Shaping a minibinder against Mycobacterium tuberculosis MT1330

MT1330 is an uncharacterized protein from Mycobacterium tuberculosis. The site of interest is a helical surface where small alanines and valines form a nonpolar patch, bordered by charged and polar side chains.

Target sequence: MFTRRFAASMVGTTLTAATLGLAALGFAGTASASSTDEAFLAQLQADGITPPSAARAIKDAHAVCDALDEGHSAKAVIKAVAKATGLSAKGAKTFAVDAASAYCPQYVTSS

Starting 80-residue minibinder: NHKREEKIRNLKLEIEVVEYILAGEDRKAARLYRKIIREIEDEEVEPFLIMVKIFAANRDVEGFRALEEDLKATLKKVEA

Modelled complex:
Amino acid sequence: MFTRRFAASMVGTTLTAATLGLAALGFAGTASASSTDEAFLAQLQADGITPPSAARAIKDAHAVCDALDEGHSAKAVIKAVAKATGLSAKGAKTFAVDAASAYCPQYVTSS
Amino acid sequence: NHKREEKIRNLKLEIEVVEYILAGEDRKAARLYRKIIREIEDEEVEPFLIMVKIFAANRDVEGFRALEEDLKATLKKVEA
Repeated sequence: MFTRRFAASMVGTTLTAATLGLAALGFAGTASASSTDEAFLAQLQADGITPPSAARAIKDAHAVCDALDEGHSAKAVIKAVAKATGLSAKGAKTFAVDAASAYCPQYVTSS
Repeated sequence: NHKREEKIRNLKLEIEVVEYILAGEDRKAARLYRKIIREIEDEEVEPFLIMVKIFAANRDVEGFRALEEDLKATLKKVEA
């Protein structure tokens, strides 16, 4: 059962990771696994996308990258995201770009 | 005609995949999913394949139910 009341003390660890997150801006290889996830979630928030949970957003982002790795078109990915999430076509495109930027940047052009 | 019959066939295959998933017939679902990838070159199938990945990754049963309902409604329209 999920009775871990000490999950709040793990927030202190997250604050330490946020400090390392400043280092991750300069040292991507020294970032914890959660720093990439934190950056992705922050980008979604900045873009006005509110997922039902952080875990759902991250899993959906990996599914976007898996589909691109398998050779599916960006158009098909965006359409699938829109249908699966209920986001608008514009929102689904934004989500897909944010996901690829975080987890498979080879599929996006940096600007 | 041949194009309409092909669309009906593709929709029935898609529905069968989702029904296998909802029934817990994972081996049958996976086999048919791969058959669709191998044998069907319809652009409209790609979004279906990706939706299945999204719902499977999240264990999203309600997503699969909604997808099945949408596919069945589409099939009914095409058959009419």

The binder's third helix lies across this patch, setting Ile50 and Ile54 against target residues that include Ala67, Val77 and Val81. Each mutant alters the running best, the most favorable binder so far. All structures and binding effects here are computed rather than measured.

The first mutant changes binder phenylalanine 55, which rests on target Ala84, to tyrosine. Predicted affinity is slightly higher, making this the running best. The binder shifts, but the ring still meets Ala84, so its contacts do not explain the gain.

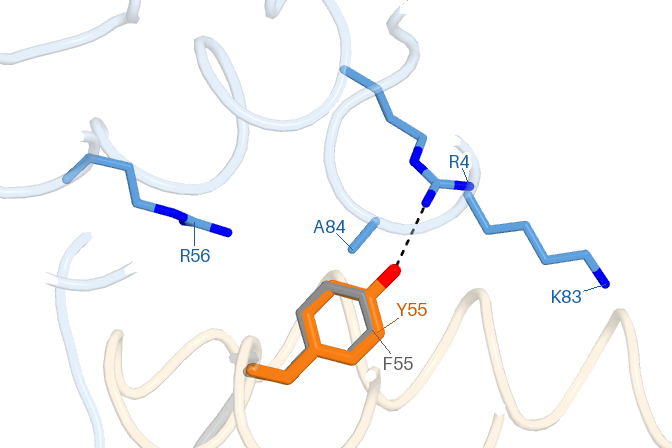
Phenylalanine 55 to tyrosine near target Lys83 and Ala84, with the old side chain gray and overlaid on the new pose, the new one orange, and target residues blue. In every panel, a dashed line is a polar contact in that particular model; the text goes by what most predictions agree on, which may be fewer bonds.

Next, tyrosine 55, on target Ala84, returns to phenylalanine, while leucine 71, off the interface, becomes valine. Predicted affinity is about the same, and neither is kept. The Ala84 contact persists in a shifted pose, suggesting that the hydroxyl matters little.

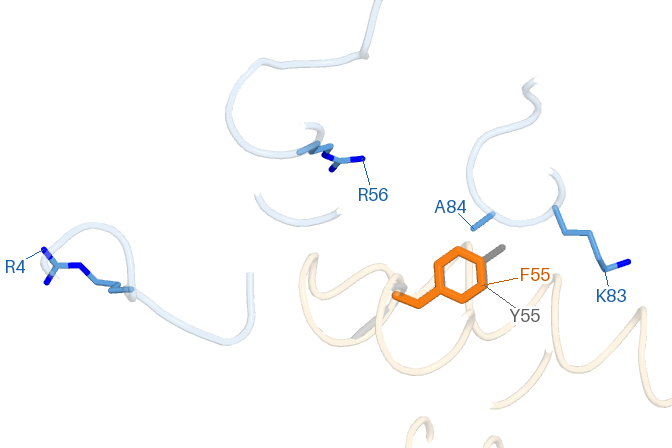
Tyrosine 55 to phenylalanine, beside target Lys83 and Ala84.

Isoleucine 21, in the binder's first helix with no steady target contact, becomes glutamate. Predicted affinity is far lower. The glutamate finds no partner, and binder Glu46 loses its hydrogen bond to target His72 as the pose shifts. The new charge may disturb the binder's own packing.

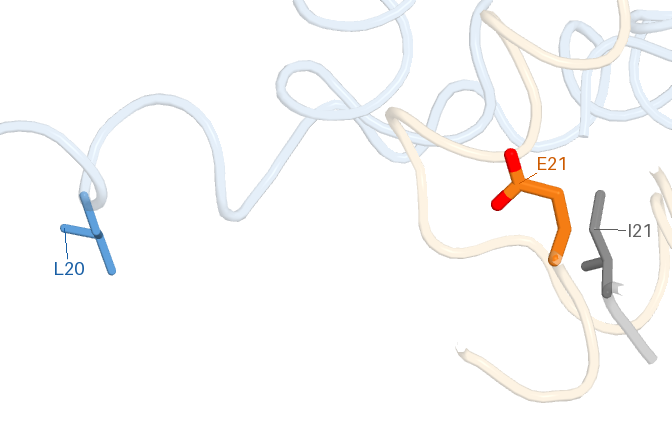
Isoleucine 21 to glutamate, with target Leu20.

Methionine 51, which lies against target Ala80 and Lys83, changes to glutamine. The result is much lower predicted affinity. The binder moves, and glutamine keeps only Lys83. In this setting, a polar amide probably covers Ala80 less well than methionine does.

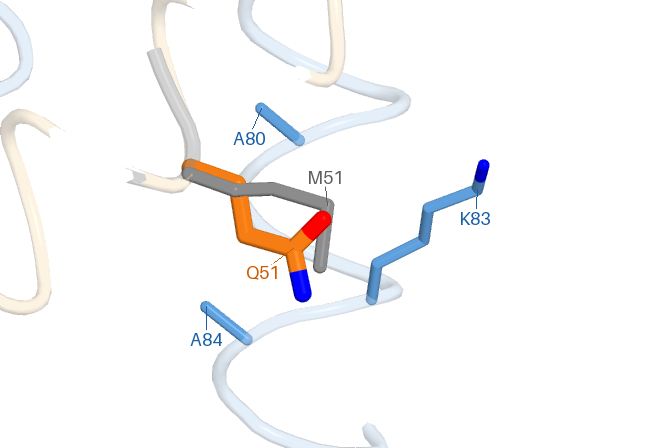
Methionine 51 to glutamine, near target Ala80, Lys83 and Ala84.

Asparagine 58 touches target Arg56 and Lys59 and hydrogen bonds to target Asp60. With glutamate in its place, predicted affinity is far lower. Glutamate forms a salt bridge with Arg56, but replaces the Asp60 hydrogen bond with a close pairing of negative charges, which likely outweighs it.

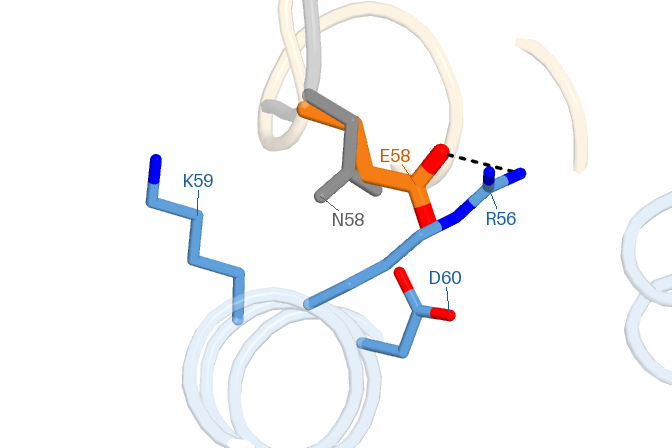
Asparagine 58 to glutamate, among target Arg56, Lys59 and Asp60.

A double mutant takes methionine 51, on target Ala80 and Lys83, to glutamine, and tyrosine 55, on target Ala84, to phenylalanine. Predicted affinity is much lower. Both new residues touch Ala84, and glutamine keeps Lys83 but again misses Ala80, a plausible source of the loss.

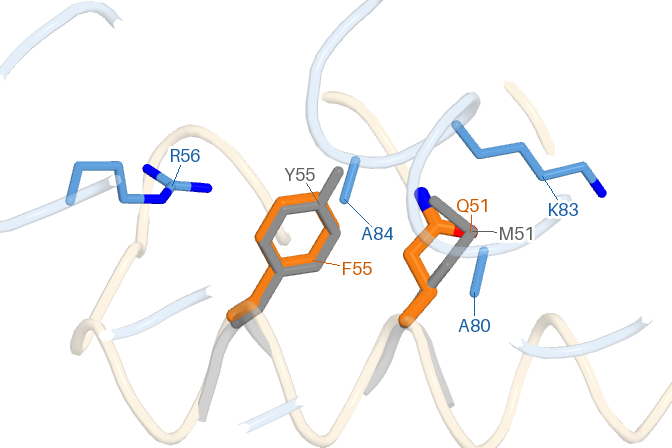
Methionine 51 to glutamine and tyrosine 55 to phenylalanine, overlaid near target Ala80, Lys83 and Ala84.

Alanine 30, in the binder's second helix and without a stable target contact, becomes methionine. Predicted affinity barely moves, so alanine stays. The longer side chain does not engage the target either.

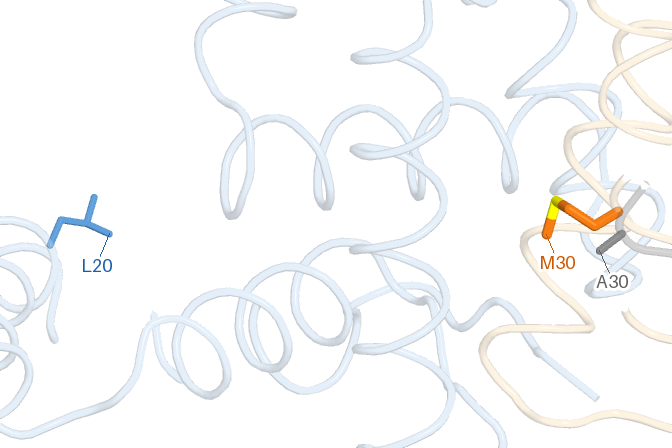
Alanine 30 to methionine, with target Leu20.

Binder alanine 56 also lacks a steady partner. Changing it to methionine leaves predicted affinity essentially unchanged, and the running best stands. In a shifted pose, methionine reaches target Phe2, Thr3 and Phe6. This N-terminal stretch may be too mobile to offer much grip.

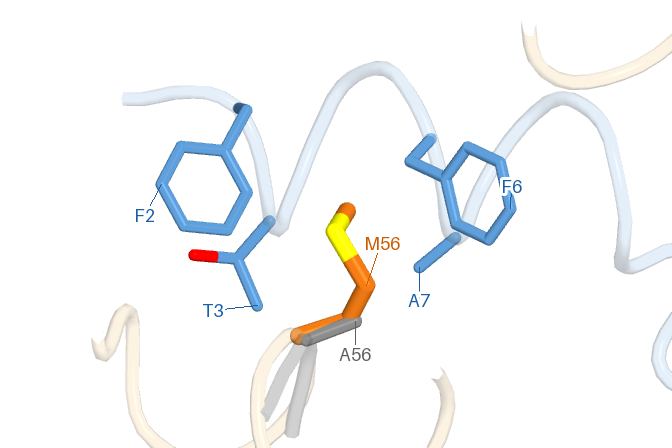
Alanine 56 to methionine, overlaid beside target Phe2, Thr3 and Phe6.

Two binder loop residues without steady target contacts change together: glycine 24 to glutamine and arginine 59 to asparagine. Predicted affinity is lower. The asparagine meets target Phe6 and Ala7, but binder Glu46 loses its hydrogen bonds to target His72 and Ser73. Either substitution might be responsible.

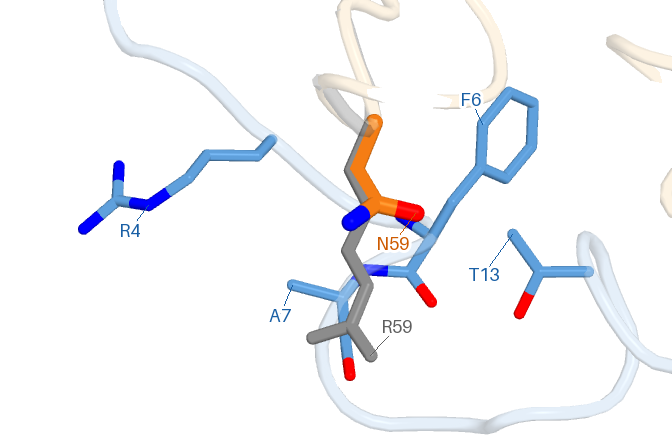
Arginine 59 to asparagine, overlaid near target Phe6 and Ala7.

Proline 47, which sits on target Ala76 and Lys79, becomes valine. Predicted affinity is higher, and this becomes the running best. Valine keeps both contacts and adds target Ala80 and Lys83, while binder Lys53 settles against target Ala63 and Asp66. Fuller coverage of the patch probably helps, and removing proline may also regularize the helix.

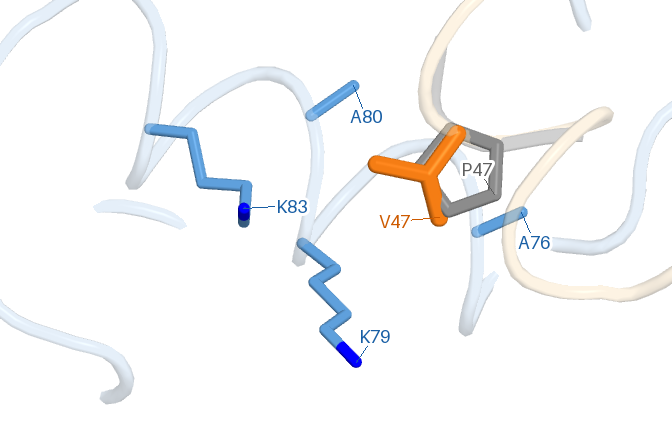
Proline 47 to valine, against target Ala76, Lys79, Ala80 and Lys83.

On this background, glutamate 16, off the interface, becomes lysine, and methionine 51, on target Ala80 and Lys83, becomes glutamine. Predicted affinity holds roughly level, and the pair is not kept. Glutamine now retains both contacts. Perhaps binder Val47, which also covers Ala80, makes methionine dispensable, although the lysine could contribute.

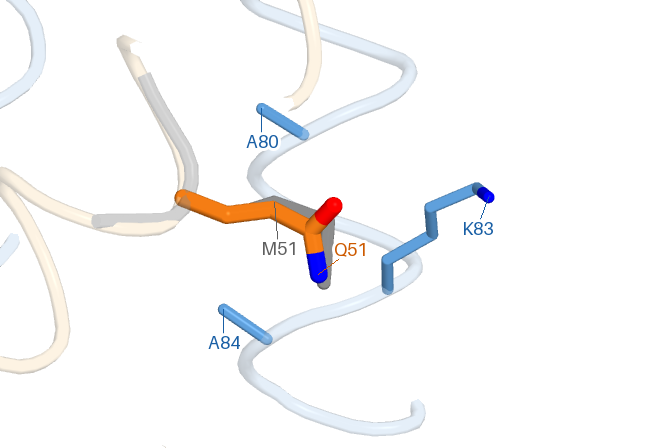
Methionine 51 to glutamine, beside target Ala80 and Lys83.

Swapping tyrosine 55, still on target Ala84, to histidine gives lower predicted affinity. Histidine also touches Ala84, but binder Glu43 loses a salt bridge to target Lys75. A smaller, more polar ring may be a poorer match for alanine's methyl group.

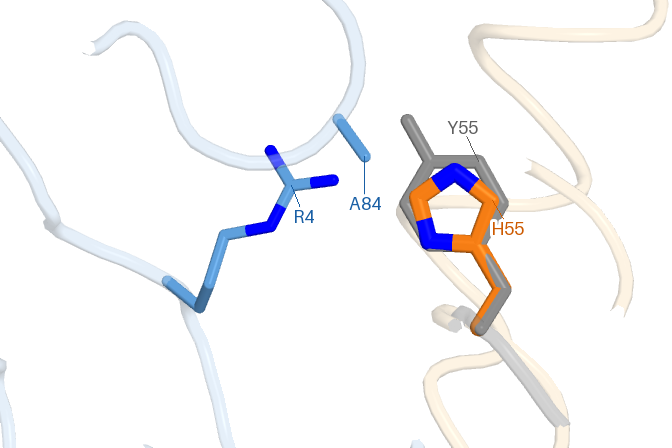
Tyrosine 55 to histidine, overlaid near target Arg4 and Ala84.

Isoleucine 37, which has no steady target contact, becomes glycine, while methionine 51, on target Ala80 and Lys83, becomes glutamine. Predicted affinity is slightly higher, and both enter the running best. The contacts are unchanged, leaving the gain unexplained and neither substitution with sole credit.

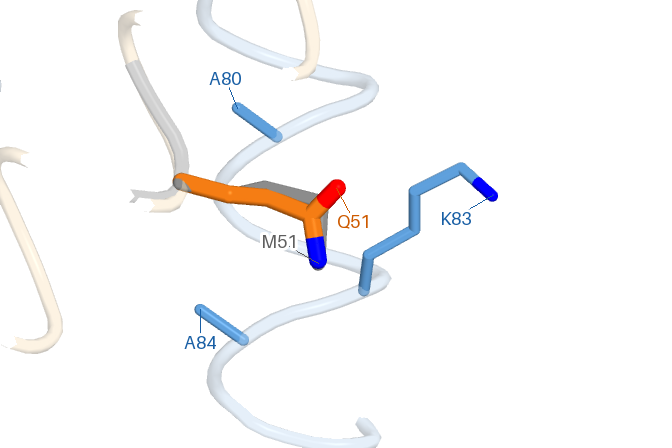
Methionine 51 to glutamine, with target Ala80, Lys83 and Ala84.

Binder glutamate 46 touches target Ala76 and hydrogen bonds to His72 and the Ser73 backbone, while asparagine 58 hydrogen bonds to target Arg56 and Asp60. They become serine and tryptophan, respectively. Predicted affinity is far lower. Serine holds only His72, and tryptophan gains target Ala55 but loses the Arg56 bond. Binder Glu43 also loses its salt bridges to target Lys75 and Lys79, so polar anchoring seems to suffer at both ends of the helix.

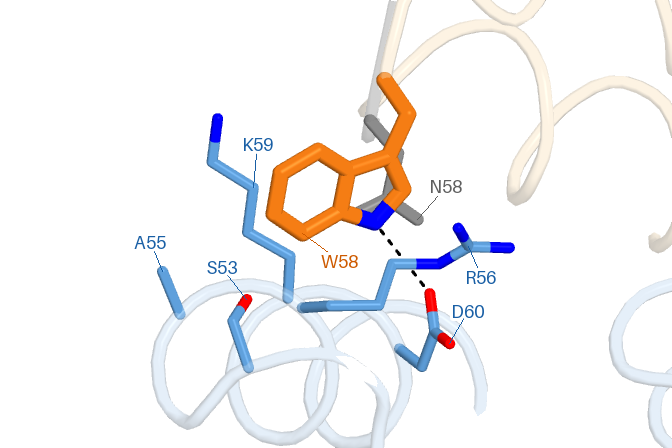
Asparagine 58 to tryptophan, among target Ala55, Arg56, Lys59 and Asp60.

Asparagine 58, with those same partners, next changes to glutamine alone. This mutant has lower predicted affinity. Glutamine still hydrogen bonds to target Asp60 and bonds to the backbone of Arg56, so its extra length may simply fit less comfortably.

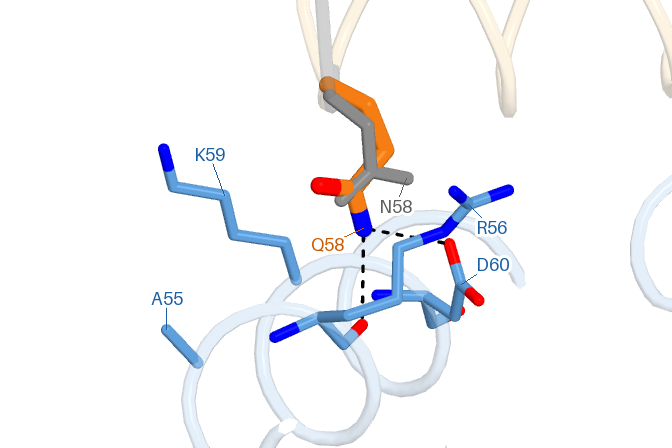
Asparagine 58 to glutamine, near target Arg56, Lys59 and Asp60.

Glutamate 46, against target His72, Ser73 and Ala76, becomes histidine. Predicted affinity comes out lower. Like serine, histidine keeps only His72, and binder Glu43 again loses its salt bridges. Glutamate's wider contacts may hold this end of the helix in place.

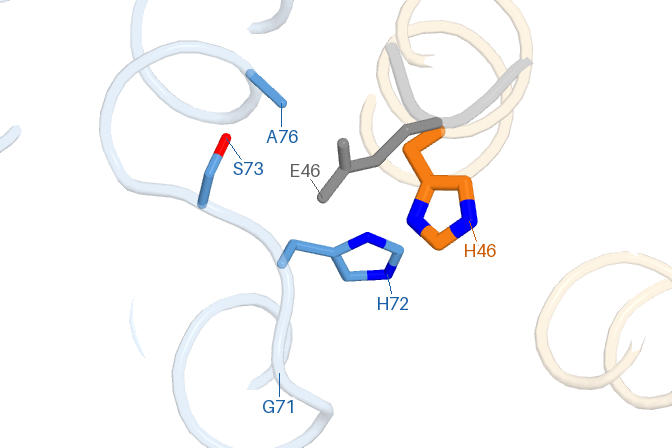
Glutamate 46 to histidine, beside target His72, Ser73 and Ala76.

Glutamine 51, on target Ala80 and Lys83, becomes valine, and arginine 59, without a steady partner, becomes glycine. There is little change in predicted affinity, and neither is adopted. Valine preserves both contacts, which may be enough here, while glycine only grazes target Arg5 and Met10.

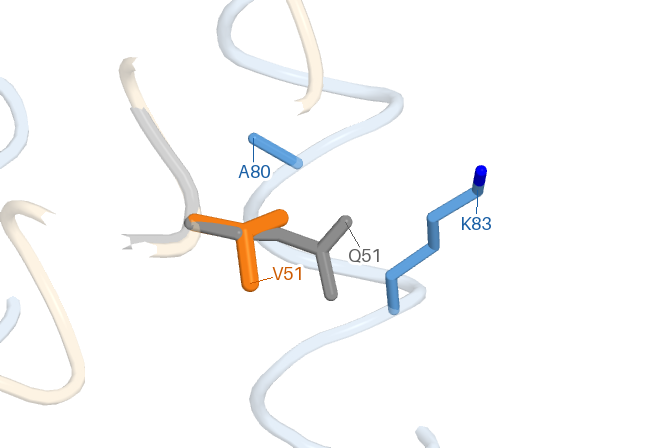
Glutamine 51 to valine, overlaid on target Ala80 and Lys83.

Isoleucine 50, at the center of the nonpolar patch, changes to valine, while lysine 53, which lies along target Ala63, Asp66 and Ala67 and pairs with Glu70, changes to leucine. Predicted affinity is similar, so the running best stays. Valine loses target Ala76 and leucine keeps only Ala67. New contacts elsewhere, including binder Leu49 on target His72, may compensate.

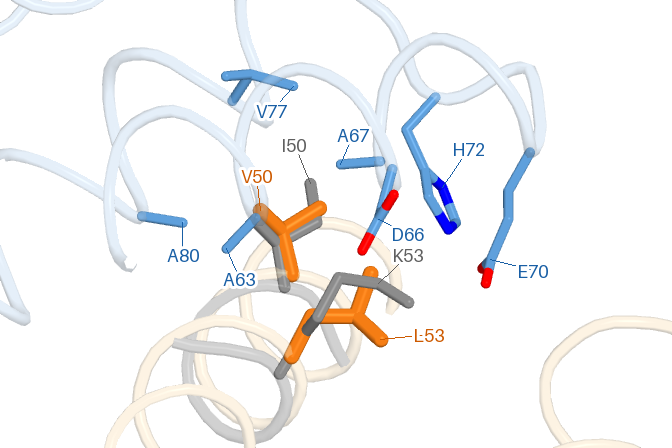
Isoleucine 50 to valine and lysine 53 to leucine, near target Ala67, Glu70, His72 and Val77.

Valine 47, nestled among target Ala76, Lys79, Ala80 and Lys83, becomes phenylalanine. Predicted affinity is far lower. The binder cannot be placed reliably, so there are no contacts to interpret, though the ring may be too bulky for this spot.

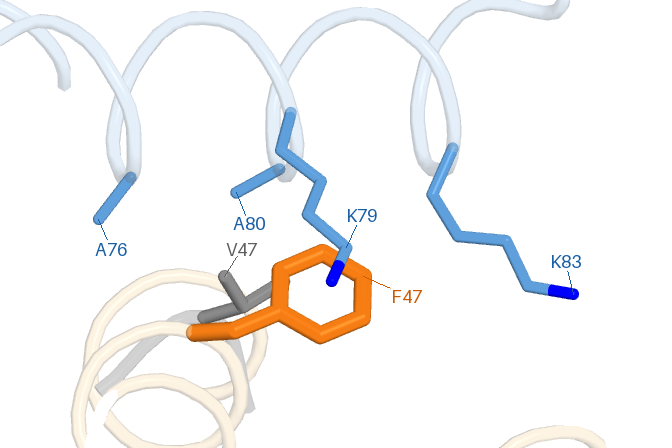
Valine 47 to phenylalanine, with target Ala76, Lys79, Ala80 and Lys83.

The best design overall combines isoleucine 37 to glycine, proline 47 to valine, methionine 51 to glutamine and phenylalanine 55 to tyrosine. Its predicted affinity is far higher than the starting binder's, and its interface is modelled with confidence.

Final sequence: NHKREEKIRNLKLEIEVVEYILAGEDRKAARLYRKIGREIEDEEVEVFLIQVKIYAANRDVEGFRALEEDLKATLKKVEA

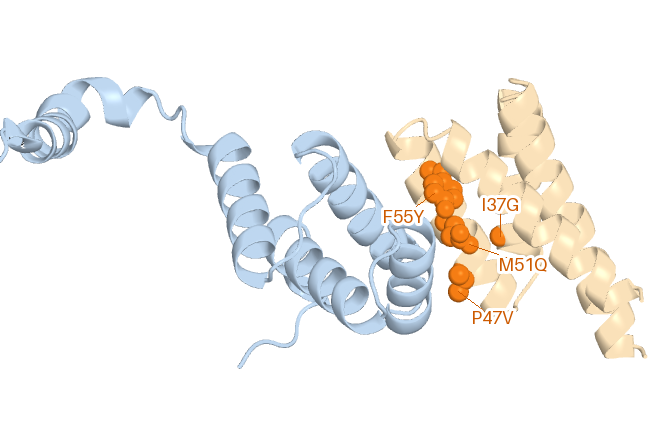
The final complex, with the target pale blue, the binder pale orange and side chains that differ from the start as orange spheres.

For this target, the predictions favor a helix with a nonpolar middle and polar ends. Binder Val47, Ile50 and Ile54 cover the alanine-rich patch with branched side chains, and tyrosine or phenylalanine at 55 rests on target Ala84. With Val47 present, position 51 appears to accept methionine, glutamine or valine. At one end, binder Glu46 holds target His72 and Ser73, and binder Glu43 pairs with target Lys75 and Lys79. At the other, the short amide of binder Asn58 links target Arg56 and Asp60, while the binder's own Asp60 pairs with that arginine. The bridge from binder Lys53 to target Glu70 seems more negotiable.

The predictions disfavor a large ring at binder position 47, histidine at 46 or 55, a longer or acidic side chain at 58, and glutamate at 21. Reaching for the target's N-terminal stretch brings no clear predicted benefit.